The target is interleukin-6 from Lama glama.

Target sequence: FPTPVPLGEDFKDGTTSKRPFTSPDKTEELIKYILGRISAMRKEMCEKYDKCENSKEALSENNLNLPKMTEKDGCFQSGFNQETCLMRITIGLLEFQIYLDYLQNYYEGDKGNTEAVQISTKALIQLLRQKVKQPEEVSTPNPITGSSLLNKLQTENQWMKNTKMILILRSLEDFLQFSLRAVRIM

Starting minibinder sequence: MKSPRFQRLLQAVVDADDVEEMLRIIAAMAKLVREARNGDDGDDDDDSFENLTDEAVDRVLRV

In silico complex, binder last:
Amino acid sequence: FPTPVPLGEDFKDGTTSKRPFTSPDKTEELIKYILGRISAMRKEMCEKYDKCENSKEALSENNLNLPKMTEKDGCFQSGFNQETCLMRITIGLLEFQIYLDYLQNYYEGDKGNTEAVQISTKALIQLLRQKVKQPEEVSTPNPITGSSLLNKLQTENQWMKNTKMILILRSLEDFLQFSLRAVRIM
Amino acid sequence: MKSPRFQRLLQAVVDADDVEEMLRIIAAMAKLVREARNGDDGDDDDDSFENLTDEAVDRVLRV
């Protein structure tokens, strides 16, 4: 018999394979989702607010104490350690929460993106808590009390606020790119 | 201080059967939370999610 359908029939007609129980990994796909929303926000800032990734400006803005992935966190291929890395990712995302509150307050573009990033990051934290072996060791970050961050930003013009927001978005993007690579190794 | 309605939604995201359902719930949550934050006096609570109603949560989750 010539057909099954000449092309493409290997799956769609499809009793030849059962859909596996395993779907695409929710943790990996959620990270990708957040990264897509960040990309949309950065594009919007560039197109509407002329904040098109001023890298020198971003490099000079060190006083926000934004979370940063480093080699000792165990998430890089060199020195990879799954449990140390999972813990670092989870705690780092908790540290980002005050900065995401800042985005929520001051982002001038589509607030749907800021809400999606904030909610998705909370969901990612919850997924990751289920993966760490000692979830009781996930401490809330010290409340540095971004009082200093909030106080400075209340007296800043919009250009200064947009600069801070770009730095937050880039830092979160960088953090999540390393997180994504690490999750793929796991 | 915890918002039980928000926690129901987060648990549903964690329990979602596939990525598409997870992301649908997240998008609906983001919309609900934005509407609740904008339309409310705001309690002094650092979890602004307590303004969600059981009806709104049920609407998201009934799918």

All structures and changes in binding described here are predicted, not measured.

## Mutant 1

Mutant 1 combines A16E, V19Y, M29F and A30N. In the starting template, the Ala16 backbone hydrogen-bonds to target Lys26, and Val19 contacts target Pro24, Lys26 and Glu29. Met29 meets target Ile119, and Ala30 target Glu115 and Ala116.

The mutant is predicted to underperform the template by far. Tyr19 retains only target Glu29, and binder Arg37 loses its salt bridge to target Glu115. The larger side chains may together disturb the seating of helix 2.

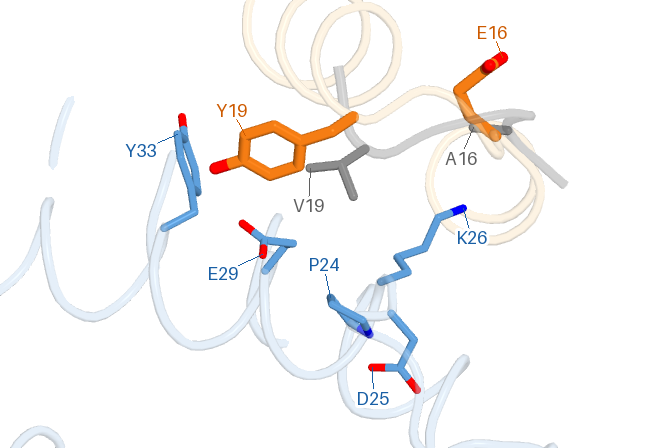
V19Y and A16E near target Pro24, Lys26 and Glu29, with old side chains gray, new ones orange and target residues blue. Only one of the repeated predictions is pictured each time, with dashes for its possible hydrogen bonds; the text goes by what most predictions agree on, which may be fewer bonds.

## Mutant 2

V13Q and A16E alter residues whose backbones bond to target Lys26. R34K replaces a contact with target Lys111 and Glu115, and R37L an arginine engaging target Gln104, Glu115 and Gln118.

Modelling places this mutant far below the template. No reliable binding mode emerges, so contacts cannot explain the result, although leucine cannot form the arginine's salt bridge.

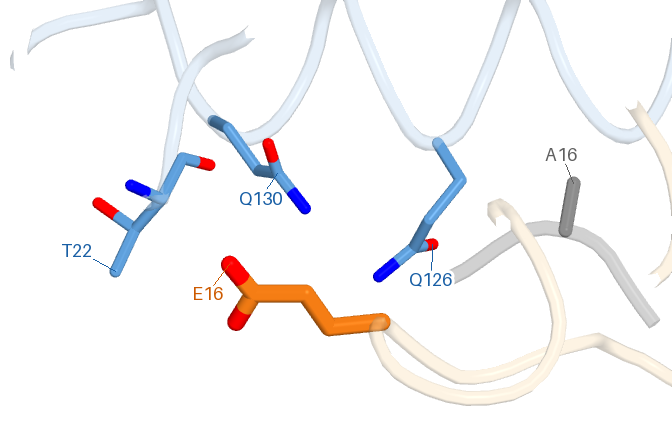
A16E, with the template overlaid on the new pose near target Thr22, Gln126 and Gln130.

## Mutant 3

The mutations are V14L, M22D, M29R and R34T. Val14 contacts target Lys26, Gln126, Leu127 and Gln130, and Met22 target Lys26 and Leu30. Met29 meets target Ile119, and Arg34 target Lys111 and Glu115.

Engineered into the template, they greatly loosen predicted binding. The binder's placement becomes uncertain, plausibly because charges replace methionines facing hydrophobic side chains.

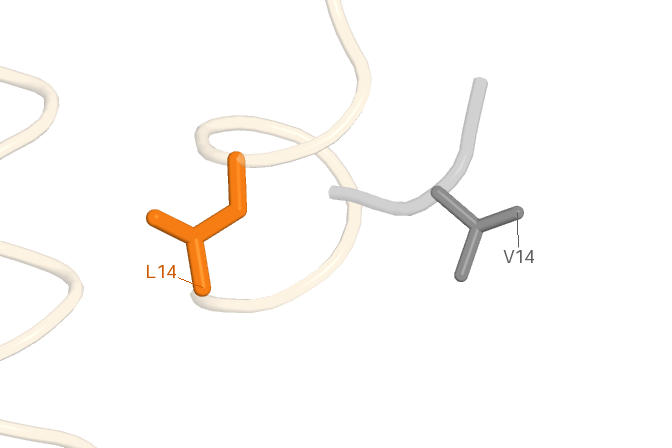
V14L, with the template overlaid on the new pose.

## Mutant 4

F6V, Q11N, I26L and A30H span helices 1 and 2. Phe6 rests on target Ile119 and Lys122, and Gln11 grazes target Gln126. Ile26 contacts target Leu30, Ser120 and Ala123, and Ala30 target Glu115 and Ala116.

These mutations appear to leave predicted affinity lower. The binder shifts, bringing Leu26 to target Tyr33 and His30 to target Gly112 and Asn113. Val6 loses target Lys122, and Val13 its backbone bond to target Lys26, suggesting that the new contacts poorly replace the old.

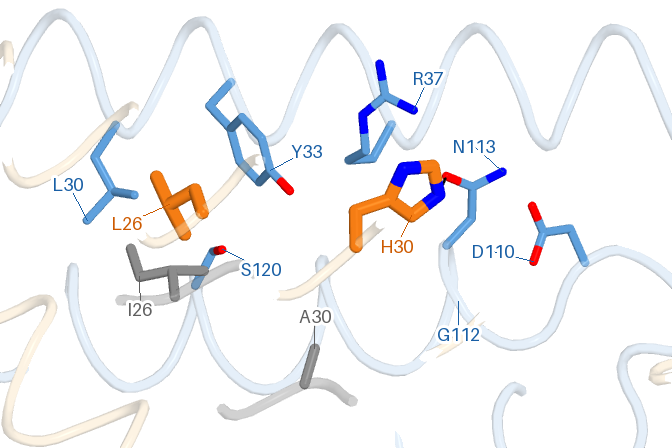
I26L and A30H among target Leu30, Tyr33, Gly112 and Asn113.

## Mutant 5

A30E alone replaces the helix 2 alanine lying against target Glu115 and Ala116.

The mutant is predicted to outperform the template and takes its place. Glu30 forms a salt bridge with target Arg37, hydrogen-bonds to target Tyr33 and contacts target Ala116 and Ile119. The likely benefit is a carboxylate reaching polar partners that alanine cannot engage.

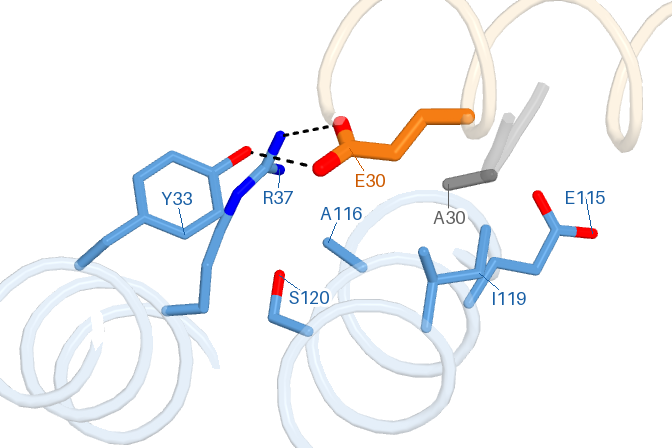
A30E with target Tyr33, Arg37, Ala116 and Ile119.

## Mutant 6

K2L, F6Y, D45V and S48Q are introduced together. Of the original residues, only Phe6 has a steady partner, target Lys122.

Modelling places the mutant above the template, and all four mutations carry forward. Leu2 and Tyr6 lie against target Lys122, Val45 meets target Glu115 and Ile119, and Gln48 makes no stable contact. Added nonpolar packing and removal of an acid near target Glu115 may both help, but neither effect is isolated.

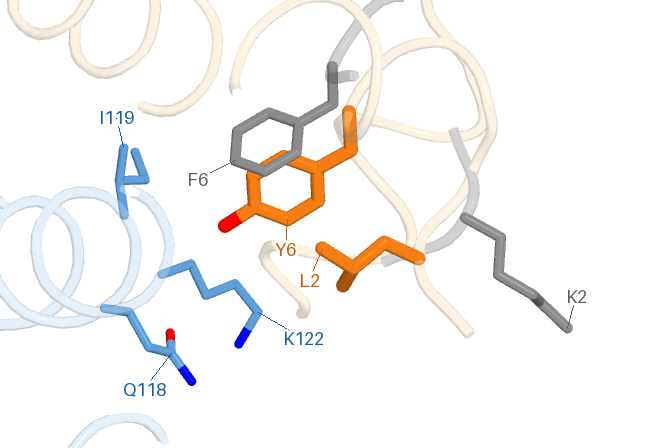
F6Y and K2L near target Gln118, Ile119 and Lys122.

## Mutant 7

V19Y enlarges the valine against target Pro24, Lys26 and Glu29, while R37Q replaces the arginine that contacts target Lys111 and pairs with target Glu115.

Built into the template, the pair loosens predicted binding. Tyr19 keeps the valine's partners, but Gln37 offers only a hydrogen bond to target Glu115. The lost salt bridge is a plausible cause, although tyrosine may contribute.

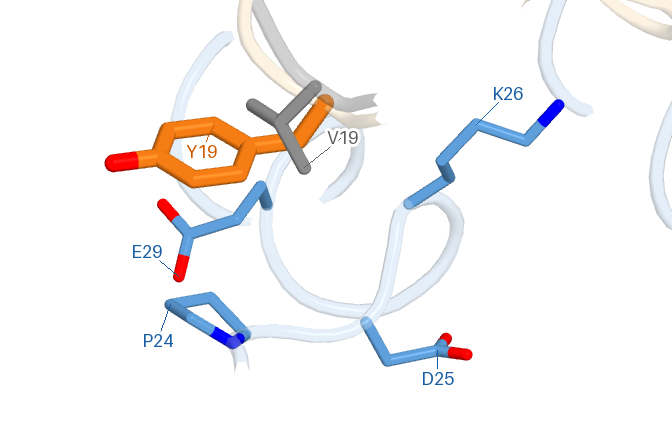
V19Y beside target Pro24, Asp25, Lys26 and Glu29.

## Mutant 8

This mutant carries Y6S, Q11T, M22S and E30V. Tyr6 contacts target Lys122, Gln11 grazes target Gln126, and Met22 meets target Lys26 and Leu30. Glu30 engages target Tyr33, Arg37 and Ala116.

The combination seems to leave computed affinity lower. Thr11 and Ser22 hydrogen-bond to target Gln126 and Lys26, respectively. These gains probably cannot offset the lost packing at positions 6 and 22 and the missing polar bonds of Glu30.

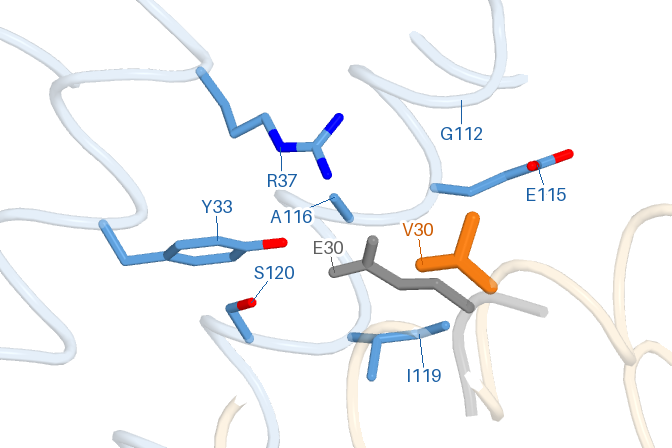
E30V with target Tyr33, Arg37, Glu115 and Ala116.

## Mutant 9

V14W, A16Q and M22D alter residues around target Lys26, including the valine against target Gln126, Leu127 and Gln130. R37N replaces the arginine paired with target Glu115.

The mutant is predicted to fall far short of the template. With no dependable pose, the cause is unclear. Tryptophan may be too large, and aspartate at 22, as in mutant 3, may suit target Leu30 poorly.

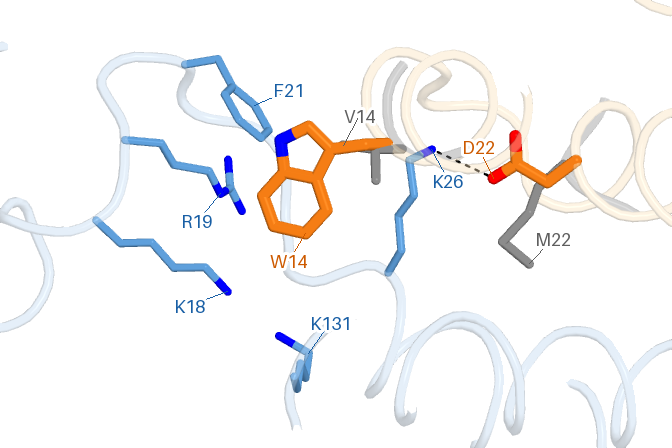
V14W and M22D, with the template overlaid on the new pose near target Arg19, Phe21 and Lys26.

## Mutant 10

L23F and V33A change helix 2 residues that touch target Tyr33 and Glu115, respectively.

Modelling ranks this mutant above the template, which it replaces. Phe23 spans target Glu29, Leu30 and Tyr33, while Ala33 still meets target Glu115. The ring plausibly covers this helical surface more fully, although its effect is not separated from that of V33A.

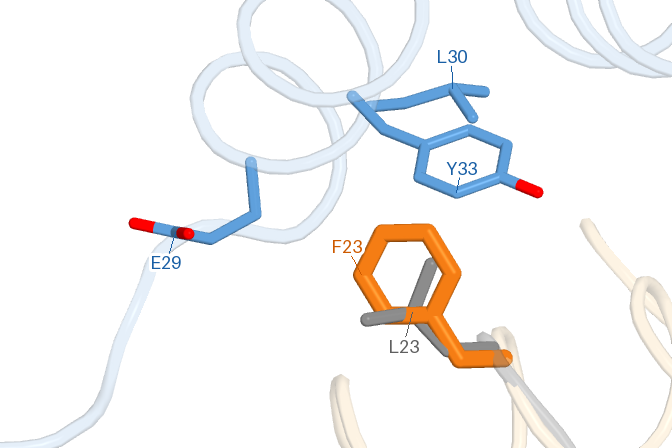
L23F beside target Glu29, Leu30 and Tyr33.

## Mutant 11

D44T alters a loop residue contacting target Gln104, and F49M a residue that now only brushes target Ile119.

Engineered into the template, they roughly preserve predicted binding and are not retained. Thr44 and Met49 keep the same contacts, suggesting that these positions tolerate some variation.

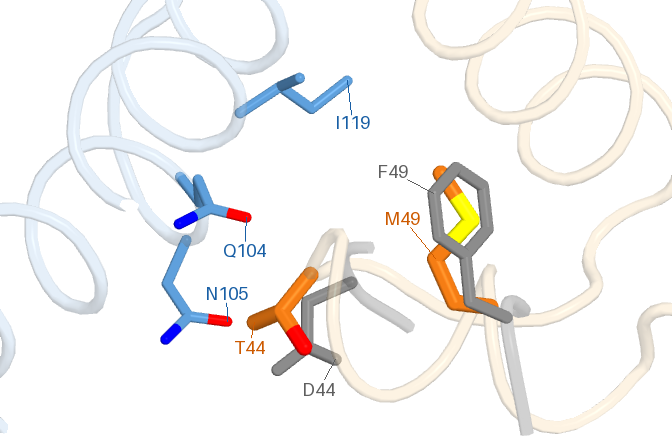
D44T and F49M near target Gln104, Asn105 and Ile119.

## Mutant 12

The mutations are L10I, D18S, R34K and L61A. Leu10 contacts target Lys122, Ala123 and Gln126. Asp18 and Arg34 graze target Lys26 and Glu115, respectively, while Leu61 in helix 4 has no steady target partner.

Together they appear to leave predicted affinity far lower. Contacts at the mutated positions are unchanged and do not explain this. Elsewhere, Val13 loses its bond to target Lys26 and Val14 its contact with target Gln130, so an indirect effect on the binder's fold is possible.

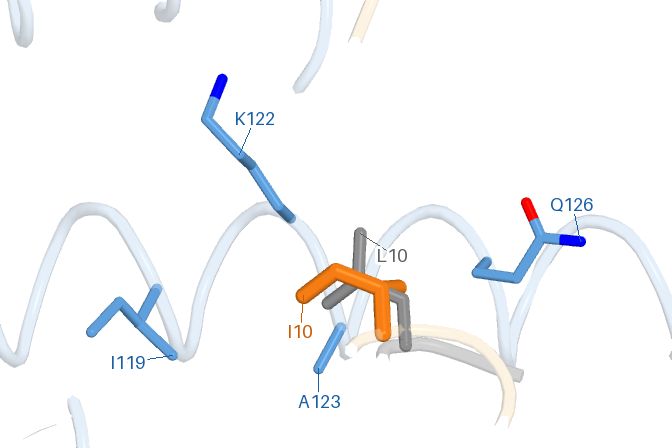
L10I with target Ile119, Lys122, Ala123 and Gln126.

## Mutant 13

Y6D replaces the ring against target Lys122, and D18W the loop aspartate skimming target Lys26.

The mutant is predicted to underperform the template severely, and its position on the target is unresolved. Lost packing at 6 or added bulk at 18 could be responsible. Mutant 12 also lacks Asp18, hinting at a structural role for that residue.

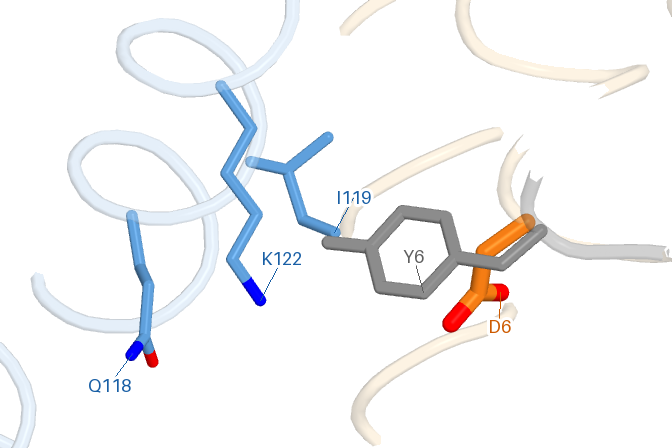
Y6D near target Gln118, Ile119 and Lys122.

## Mutant 14

L10I and R34K recur, now with F23L and D46N. Leu10 contacts target Lys122, Ala123 and Gln126, and Phe23 target Glu29, Leu30 and Tyr33. Arg34 grazes target Glu115, and Asp46 lies near the like-charged target Asp101.

Modelling places the mutant about level with the template, which is kept. Ile10 retains its partners and Leu23 touches only target Tyr33, while Asn46 removes the charge repulsion, so losses and gains may cancel. The comparison points to D18S or L61A as the likelier liability in mutant 12.

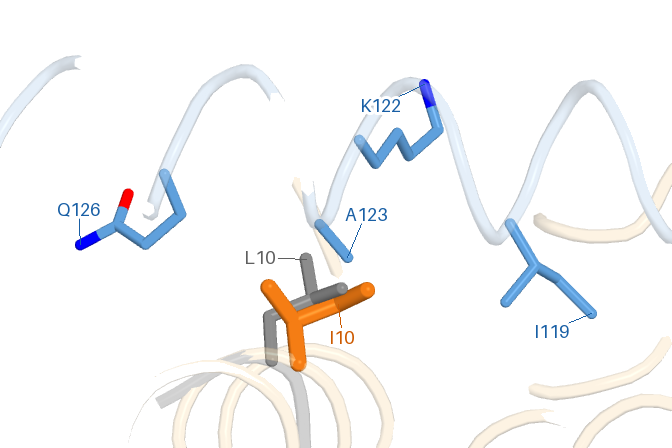
L10I beside target Lys122, Ala123 and Gln126.

## Resulting design and target preferences

The best design is mutant 10, which carries K2L, F6Y, L23F, A30E, V33A, D45V and S48Q. It is predicted to bind far better than the starting design, with a confidently modelled interface.

Final sequence: MLSPRYQRLLQAVVDADDVEEMFRIIAAMEKLAREARNGDDGDDVDDQFENLTDEAVDRVLRV

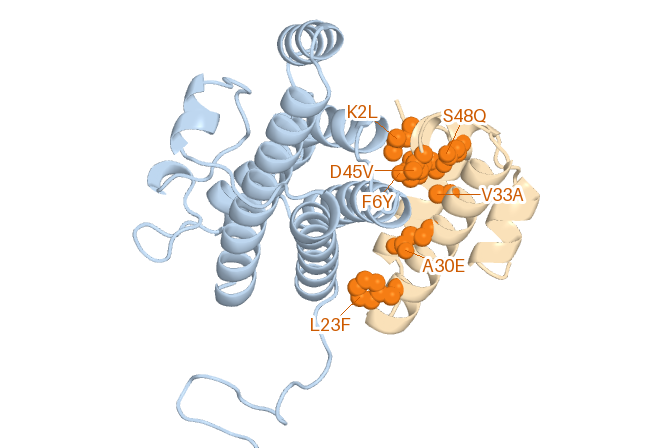
The final complex, with the target pale blue, the binder pale orange and side chains differing from the start as orange spheres.

The predictions favor nonpolar packing supported by complementary charges. The clearest preference is glutamate at binder position 30, facing target Tyr33 and Arg37. Binder Arg37 pairs with target Glu115, and every mutant replacing it fares worse, though always alongside other mutations.

The favored packing places Leu10 and Val14 along the target helix bearing Ala123 and Leu127, Met22 and Phe23 on target Leu30, and Met29 and Val45 on target Ile119. Leu2 and an aromatic residue at 6 cover target Lys122. The backbones of binder residues 13, 14 and 16 hold target Lys26, with compact Val19 alongside.

On the less direct evidence of combined mutations, the predictions disfavor small residues at binder position 6, tyrosine at 19, polar or charged replacements for Met22 and Met29, and loss of either salt bridge. Binder Asp18 and Leu61 also warrant caution despite having little or no target contact.